Interviewer: How does a small helical binder grip a surface where acidic side chains lie beside a greasy loop? That is the problem posed by this site on a DUF4286 family protein from Steroidobacteraceae.

The target sequence: MSEQKYFYIVLSNAAEGCDDEFNDWYTNQHVVDVLKVDGVIAAQRFRLAPEQRRDPPFPYRYLTIYEVMAGAARHVMDTLRRDSGSLVMPVSDTFQRDHIALVFDPITPRRVASDVRGAA

The starting minibinder, 91 residues long: SHQERVRRVKQRMKAFKKRVFAAAKQAAAEGPKGEAGVRQLEALQAAHDRLIEAMFPFKQKLARGEPVSDEELDRLEQIRRETAAVFGIEP

Modelled complex:
């Protein structure tokens, strides 16, 4: 049985007025630093889209999703706990400290719309 | 003007921080060389932390539109020079 991927989700904000600096650090330094951790497979950054199902306020404007080998999830989390904010993985002062960081285990296979439409 | 000074200090600190981050990662990747090397990395970490902690209140004031005094700007510039000396880089 092949090892599944876990998904490490970070919801965050930039310090007010610092989105450009925050995005530059996050995209060009932080994501790269996290990708170097053994067991991290992929990363993608997202911004809150203008199209939302519900009305504001929305507590977070940015999302990062990392794919992590499930068998390495403990190592990755321990490494990030140790290294985040240290010399090896500096954290910008524009990163708001109130953020959400959670790891999720997929409980279904990935489903695509063509699978459903083709089955009907 | 004072507003121009605030903008210049903000930009200077932003550029300097990038250089500090790069130097920090390089030093961490090389690792310590004996006991003196361990103490050097600890000094680099402490200087890095002082810089980051000084930047937080400055950025919060700018975001809130609160005034930043000349004394606060002087302190940021001093921290920049002190950090530069510890890292052995240009201020």
């Amino acid at each position: 049985m092949s090892e599944q991927k876990y998904f490490y989700i970070v919801l965050s904000n930039a310090a007010e007025g610092c989105d450009d600096e925050f995005n530059d650090w996050y995209t060009n330094q932080h994501v790269v630093d996290v990708l170097k951790v053994d067991g991290v497979i992929a990363a993608q950054r997202f911004r809150l889209a203008p199209e939302q199902r519900r009305d504001p306020p929305f507590p977070y404007r940015y999302l990062t999703i990392y794919e992590v080998m499930a068998g390495a999830a403990r190592h990755v989390m321990d490494t990030l706990r140790r290294d985040s904010g240290s010399l090896v993985m500096p954290v910008s002062d524009t990163f708001q400290r109130d953020h959400i960081a959670l790891v999720f285990d997929p409980i279904t296979p990935r489903r695509v719309a063509s699978d459903v439409r083709g089955a009907a | 003007s004072h507003q121009e000074r605030v903008r210049r200090v903000k930009q200077r600190m932003k550029a300097f921080k990038k250089r500090v981050f790069a130097a920090a990662k390089q030093a961490a990747a090389e690792g310590p060389k004996g006991e003196a090397g361990v103490r050097q990395l600890e000094a680099l970490q402490a200087a890095h932390d002082r810089l980051i902690e000084a930047m937080f209140p400055f950025k919060q004031k700018l975001a809130r539109g609160e005034p930043v005094s000349d004394e606060e700007l002087d302190r940021l510039e001093q921290i920049r020079r002190e950090t530069a000396a510890v890292f052995g880089i240009e201020p």

Designer: It begins with lysines facing the acids, and its first two helices set against the loop around the target's Leu87 and Pro90. All the structures and outcomes here are computed predictions, with no experimental check. Each candidate edits the binder and is compared with the parent, the best design so far.

Interviewer: What comes of Lys25 to Ser, Gln45 to Glu and Phe87 to Asp together?

Designer: Predicted affinity falls sharply, and no reliable pose remains. In the parent, Lys25 forms a salt bridge with the target's Asp33, Gln45 hydrogen-bonds to the backbone of target Leu87, and the binder's Phe87 only grazes that leucine. Losing a positive charge while adding acids probably suits this acidic site poorly, but the blame cannot be divided.

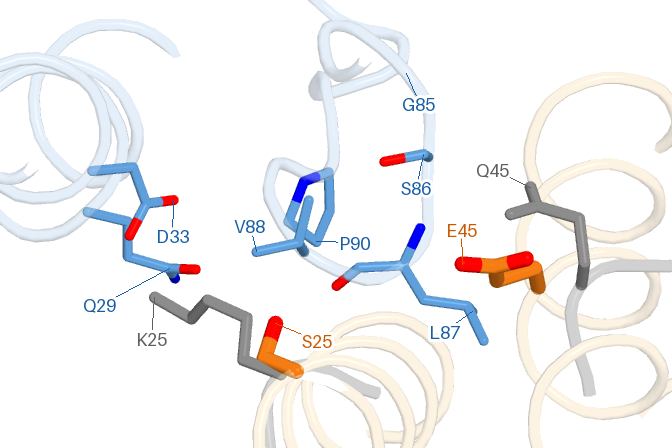
Lys25 to Ser and Gln45 to Glu, laid onto the parent's pose near target Asp33 and Leu87, with old side chains gray, new ones orange and target residues blue. Here and below, any dashes link polar atoms that lie close in one sampled model; the description keeps to bonds found in a majority of the models.

Interviewer: And Lys17 to Arg?

Designer: The candidate is far less likely to bind, by the model, which cannot place it with confidence. Lys17 bridges the target's Glu21 and Asp93. Arginine keeps the charge, so its broader tip may fit badly between them.

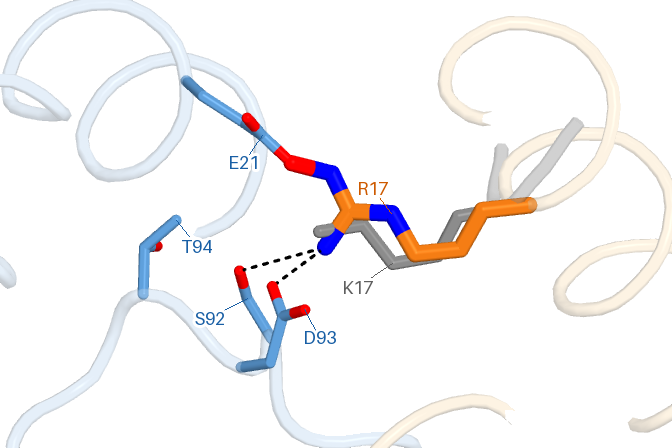
Lys17 to Arg, with target Glu21 and Asp93.

Interviewer: How does His48 to Tyr fare?

Designer: It is predicted to be harmless, with no real gain, so the parent stays. Histidine rests on target Leu87. Tyrosine also reaches Gly85 and Pro90 and hydrogen-bonds to the Val91 backbone, while the binder's Lys25 loses touch with target Val88. More contact need not mean a better design.

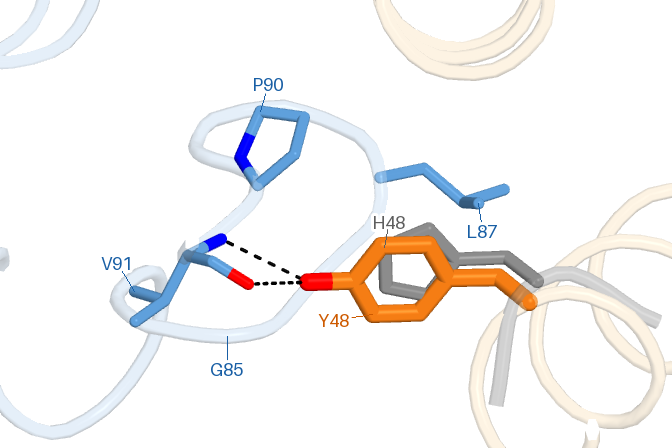
His48 to Tyr, with target Gly85, Leu87, Pro90 and Val91.

Interviewer: What about Arg64 to Leu?

Designer: It is predicted to be very harmful, leaving the pose uncertain. Arg64 has no stable partner on the target, so the contacts don't explain this.

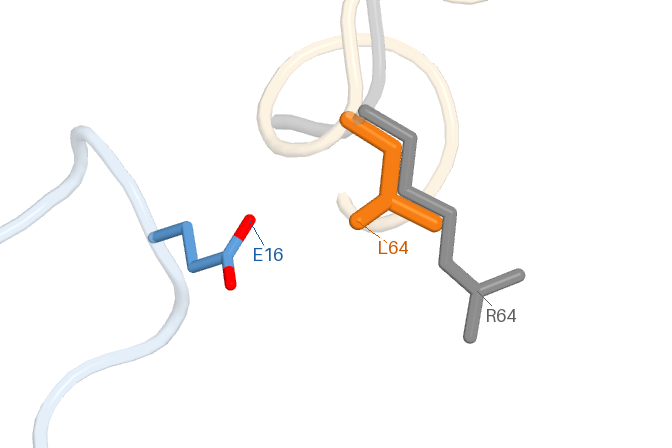
Arg64 to Leu, laid onto the parent's pose near target Glu16.

Interviewer: Suppose Ala24 to Leu, Met55 to Glu and Lys59 to Asn are combined?

Designer: Predicted affinity falls steeply, with no dependable pose. Ala24 sits against target Leu87, Met55 against Asp93, and Lys59 pairs with Glu21 and Asp93. Crowding, repulsion between acids and lost salt bridges are all plausible, and none is tested separately.

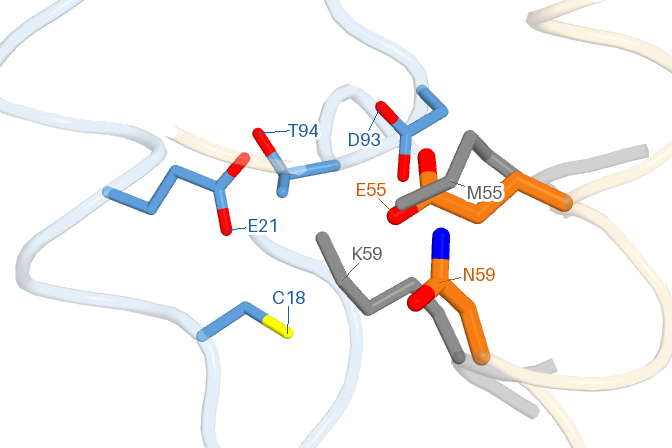
Met55 to Glu and Lys59 to Asn, laid onto the parent's pose near target Glu21 and Asp93.

Interviewer: What does Phe56 to Lys do?

Designer: It makes the candidate much less likely to bind, by the model, and no convincing pose emerges. Phe56 only brushes target Asp93, too little to account for the loss.

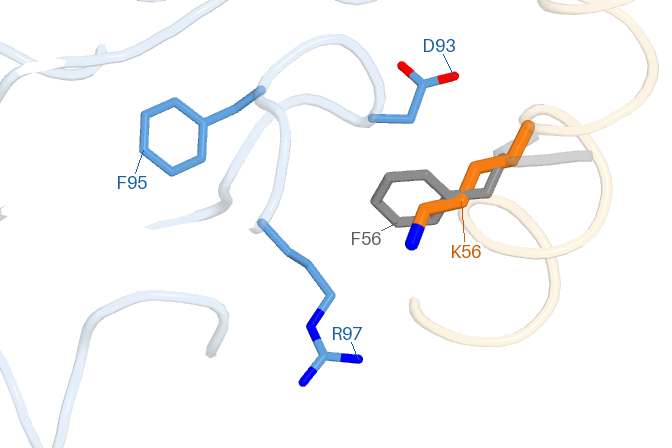
Phe56 to Lys, with target Asp93, Phe95 and Arg97.

Interviewer: And Gln45 to Thr?

Designer: Predicted affinity falls a long way, and the placement becomes unreliable. From the second helix, glutamine reaches the backbone of target Leu87. Threonine is probably too short to make that hydrogen bond.

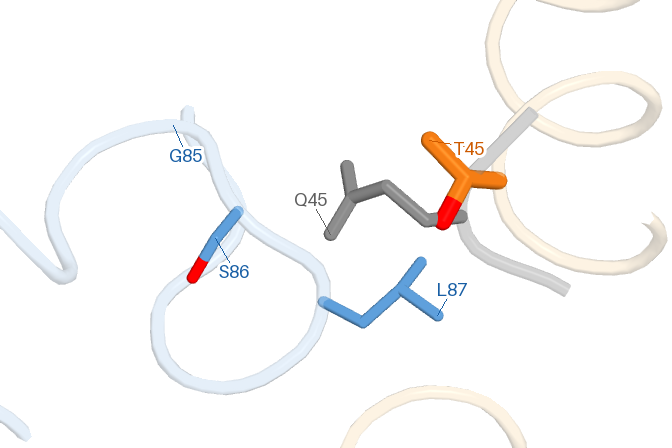
Gln45 to Thr, with target Gly85, Ser86 and Leu87.

Interviewer: Where does His48 to Arg lead?

Designer: It is predicted to be harmful. Arginine still lies on target Leu87, and the binder's Arg64 gains a salt bridge to Glu16. But Phe21 loses the target's Trp25 and Gln29, and Lys14 loses Glu21. A charge against the greasy loop may shift the first helix.

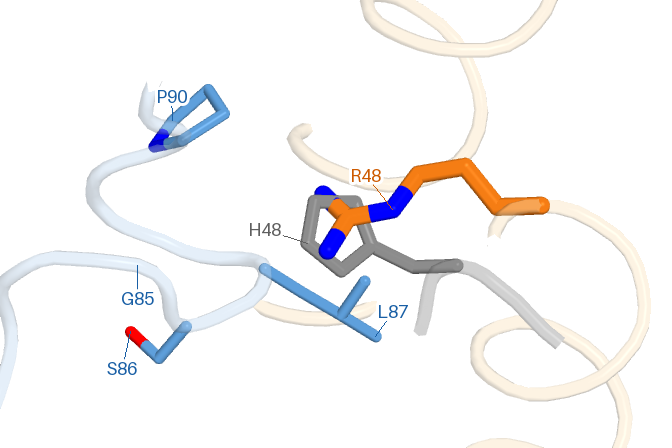
His48 to Arg, with target Leu87 and Pro90.

Interviewer: What happens with Phe21 to Gln?

Designer: The candidate is far less likely to bind, by the model, and has no trustworthy pose. This ring on the first helix nestles among the target's Trp25, Gln29, Pro90, Val91 and Ser92. A polar amide presumably cannot replace its broad hydrophobic face.

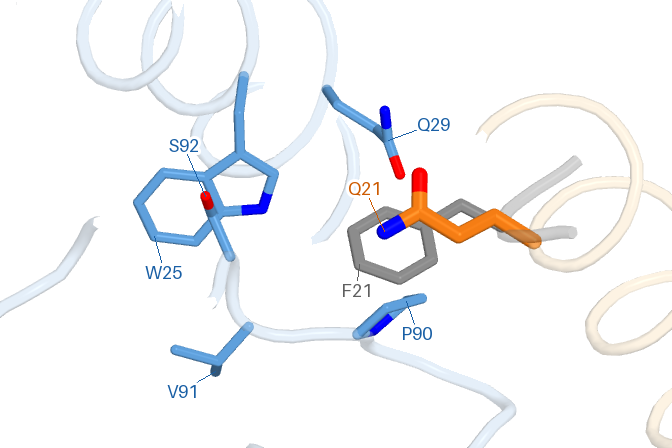
Phe21 to Gln, with target Trp25, Gln29, Pro90 and Val91.

Interviewer: And Ala63 to Pro?

Designer: Predicted affinity falls, and the pose is in doubt. Ala63 touches target Glu16 from late in the second helix. Proline lacks a backbone amide hydrogen and may distort that turn.

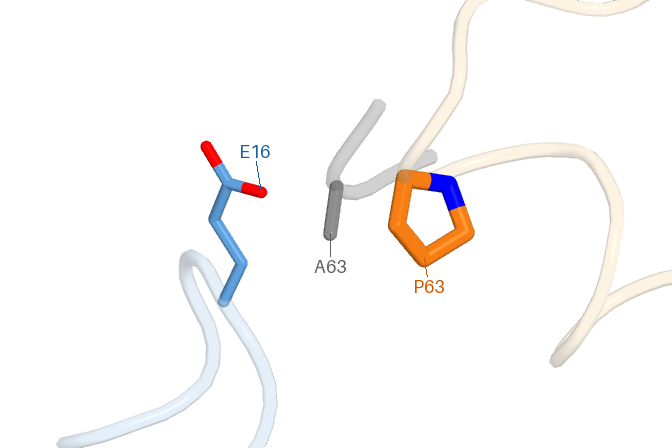
Ala63 to Pro, with target Glu16.

Interviewer: How about changing Lys17, Phe56 and Arg64 all to Asn?

Designer: The set is predicted to be very harmful, with no credible pose. Neutral asparagine cannot keep Lys17's salt bridges to target Glu21 and Asp93. Yet the other two positions, despite little contact, have also proved sensitive, so any of them could be responsible.

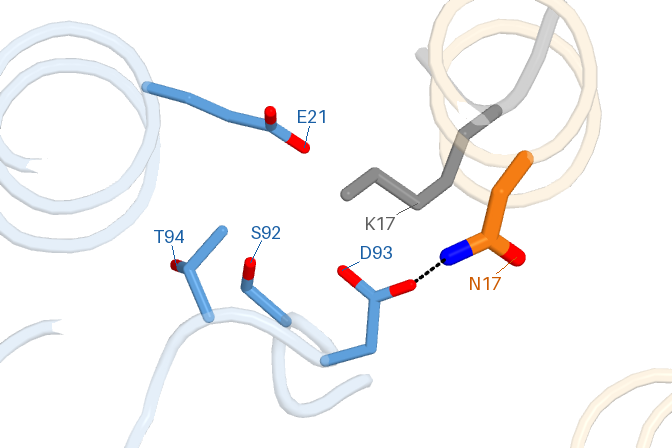
Lys17 to Asn, with target Glu21 and Asp93.

Interviewer: What does Lys14 to Ile bring?

Designer: Predicted affinity rises sharply, and this candidate becomes the parent. Lys14 leans on target Glu21 without forming a salt bridge, and isoleucine keeps that contact. Elsewhere, Arg64 pairs with target Glu16, while Met55 leaves Asp93. A nonpolar side chain may pack better here, though the contacts hardly explain so large a gain.

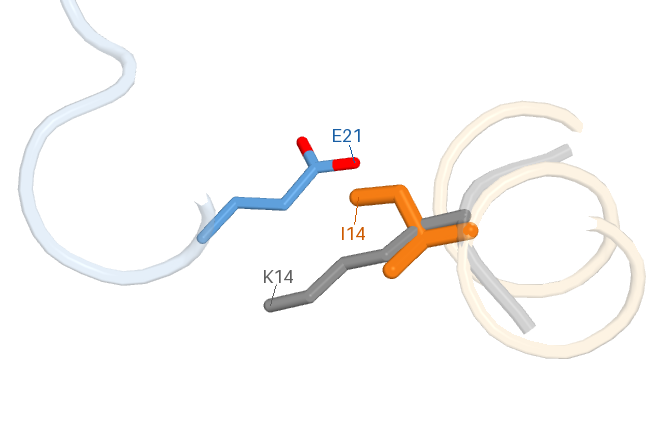
Lys14 to Ile, with target Glu21.

Interviewer: What about Glu30 to Ala, Asp49 to Asn and Phe56 to Arg together?

Designer: They are predicted to be helpful, and all are carried forward. Position 30 has no lasting target contact, and position 49 skims Gly85 before and after. In this parent Phe56 lies on target Ala15 and Asp93, whereas arginine just grazes Asp93. Met55 and Lys59 gain packing on Asp93, and the Arg64 salt bridge goes. A more positive binder may suit the site, but no single edit earns the credit, and lysine at 56 fared badly earlier.

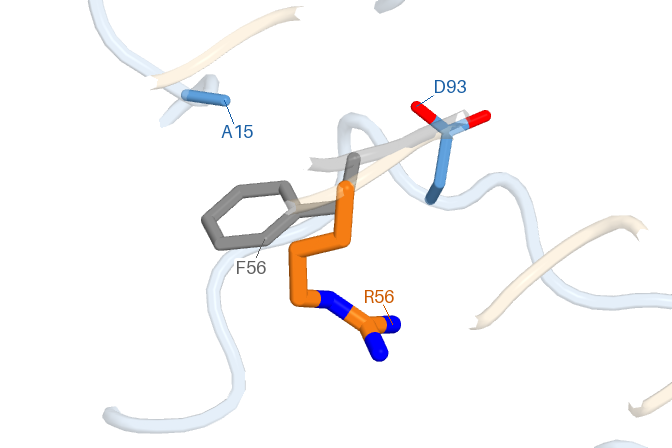
Phe56 to Arg, with target Ala15 and Asp93.

Interviewer: And His48 to Met?

Designer: This candidate is more likely to bind, by the model, and takes over as parent. Methionine covers the target's Pro90 as well as Leu87, and the binder's Leu41 now reaches Leu87 too. A flexible, nonpolar chain seems to fit this loop better than a polar ring or a charge.

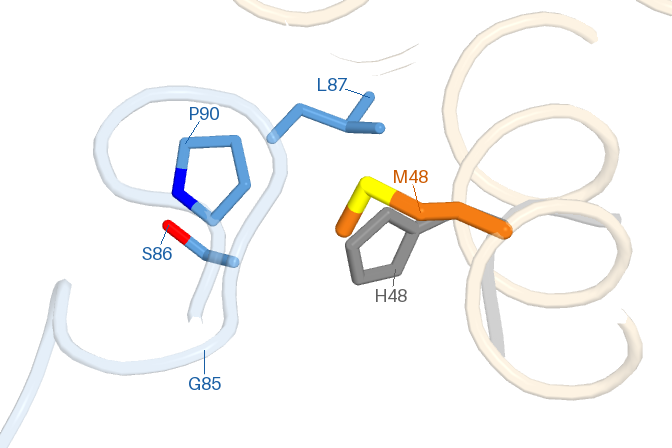
His48 to Met, with target Leu87 and Pro90.

Interviewer: What follows from Lys25 to Glu, Met55 to Trp and Phe87 to Tyr?

Designer: Predicted affinity falls heavily, and the pose becomes uncertain. Glutamate would face target Asp33 with a like charge, and tryptophan could crowd Asp93, where Met55 rests. Phe87 is marginal to the interface. The charge reversal is a natural suspect, but it isn't isolated.

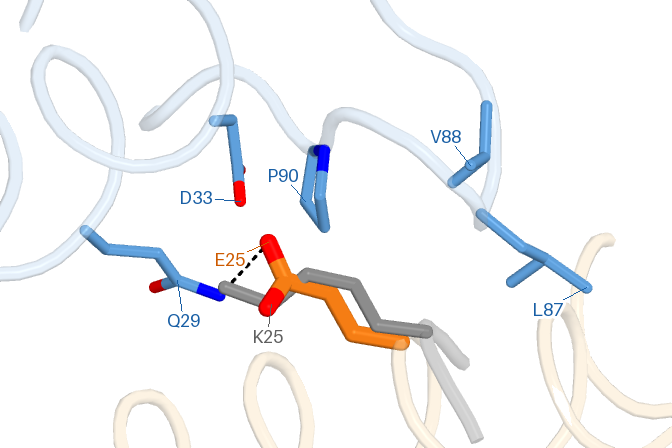
Lys25 to Glu, with target Asp33, Val88 and Pro90.

Interviewer: How does Met48 to Arg compare?

Designer: It is predicted to be very harmful. Arginine scarcely meets target Leu87 and Pro90. Although Arg64 regains Glu16, Phe21 loses the target's Trp25 and Val91, and Lys17 loses a hydrogen bond to Ser92. Once again, a charge here appears to unseat the first helix.

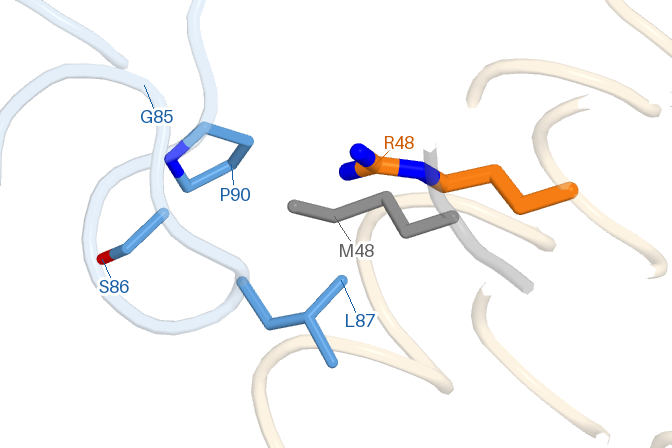
Met48 to Arg, with target Leu87 and Pro90.

Interviewer: And Gln45 to Arg?

Designer: The candidate is less likely to bind, by the model. Arginine still lies against target Ser86 and Leu87, but drops the hydrogen bonds glutamine now makes to the Gly85 and Leu87 backbone. Together with the threonine result, that suggests both reach and the amide matter.

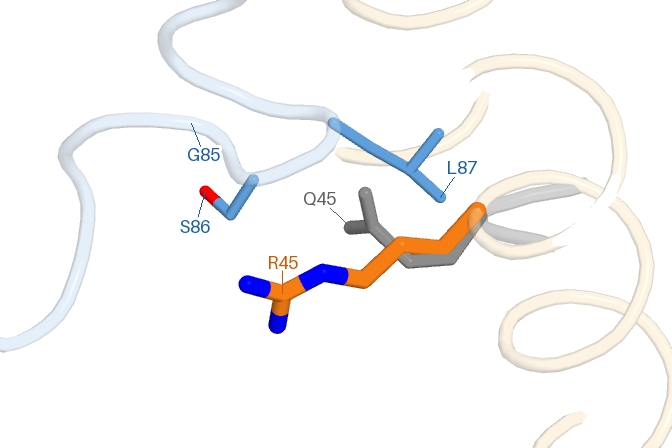
Gln45 to Arg, with target Gly85, Ser86 and Leu87.

Interviewer: What about Phe87 to Tyr alone?

Designer: Predicted affinity holds about level, and the edit is not kept. From the third helix, either ring only skims the target's Leu87. This points to the edits at 25 and 55 as the trouble in the earlier trio.

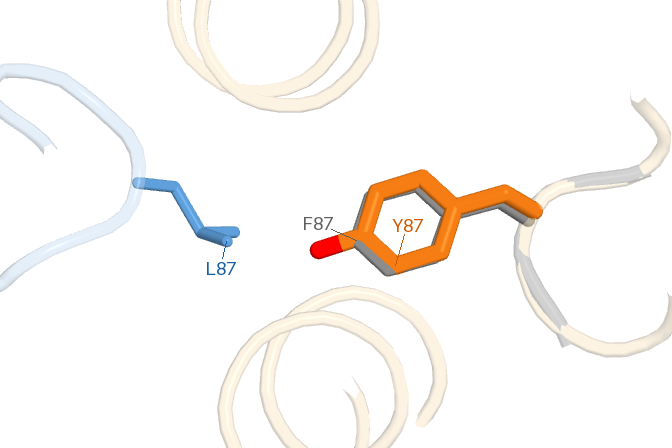
Phe87 to Tyr on the binder, with target Leu87.

Interviewer: And Ile52 to Val?

Designer: It is predicted to be harmless but no better, so isoleucine stays. Both pack against target Asp93, suggesting that the extra carbon adds little.

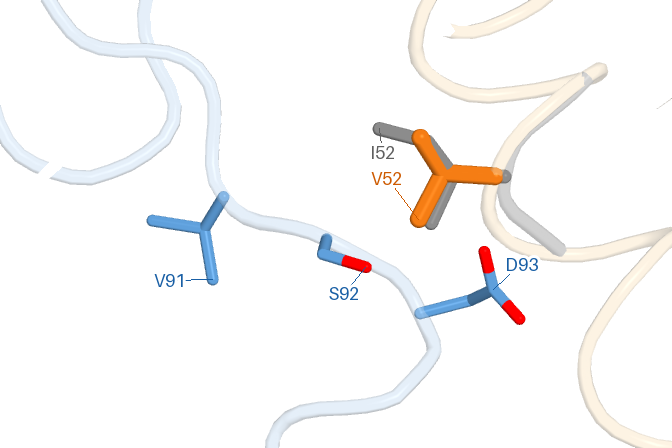
Ile52 to Val, with target Val91, Ser92 and Asp93.

Interviewer: Which design comes out best?

Designer: The one carrying Ile14, Ala30, Met48, Asn49 and Arg56. Its predicted affinity is far above the start's, and its modelled interface is confident.

Its sequence: SHQERVRRVKQRMIAFKKRVFAAAKQAAAAGPKGEAGVRQLEALQAAMNRLIEAMRPFKQKLARGEPVSDEELDRLEQIRRETAAVFGIEP

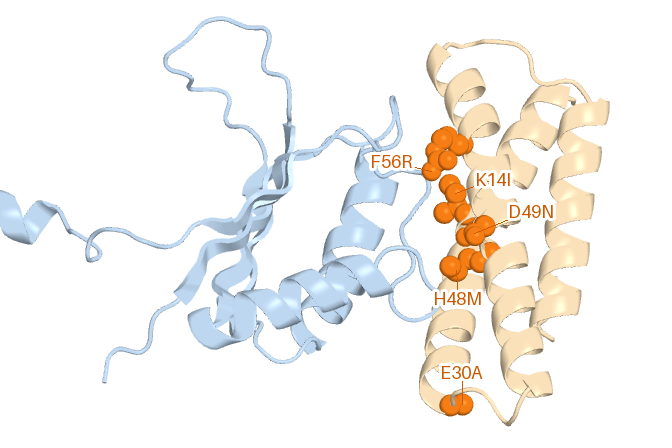
The final complex, target pale blue and binder pale orange, with side chains that differ from the start as orange spheres.

Interviewer: So what does this target want from a binder?

Designer: The predictions favor a hydrophobic center bordered by well-placed positive charges. On the binder, that means aromatic Phe21 against the target's Trp25 and Pro90, flexible Met48 over Leu87 and Pro90, and nonpolar Ile14 beside Glu21. Gln45 supplies an amide for the loop's backbone. Lys17 serves the target's Glu21 and Asp93, where even arginine fails to substitute. Lys59 shares those acids, Lys25 meets Asp33 and Lys18 meets Asp24, though none of these is tested alone.

Binder positions 52 and 87 tolerate conservative edits. The predictions disfavor arginine at 45 or 48, threonine at 45, glutamine at 21, proline at 63 and, less certainly, new acids facing the target's own. They also urge care at 56 and 64, where edits can be costly despite little direct contact.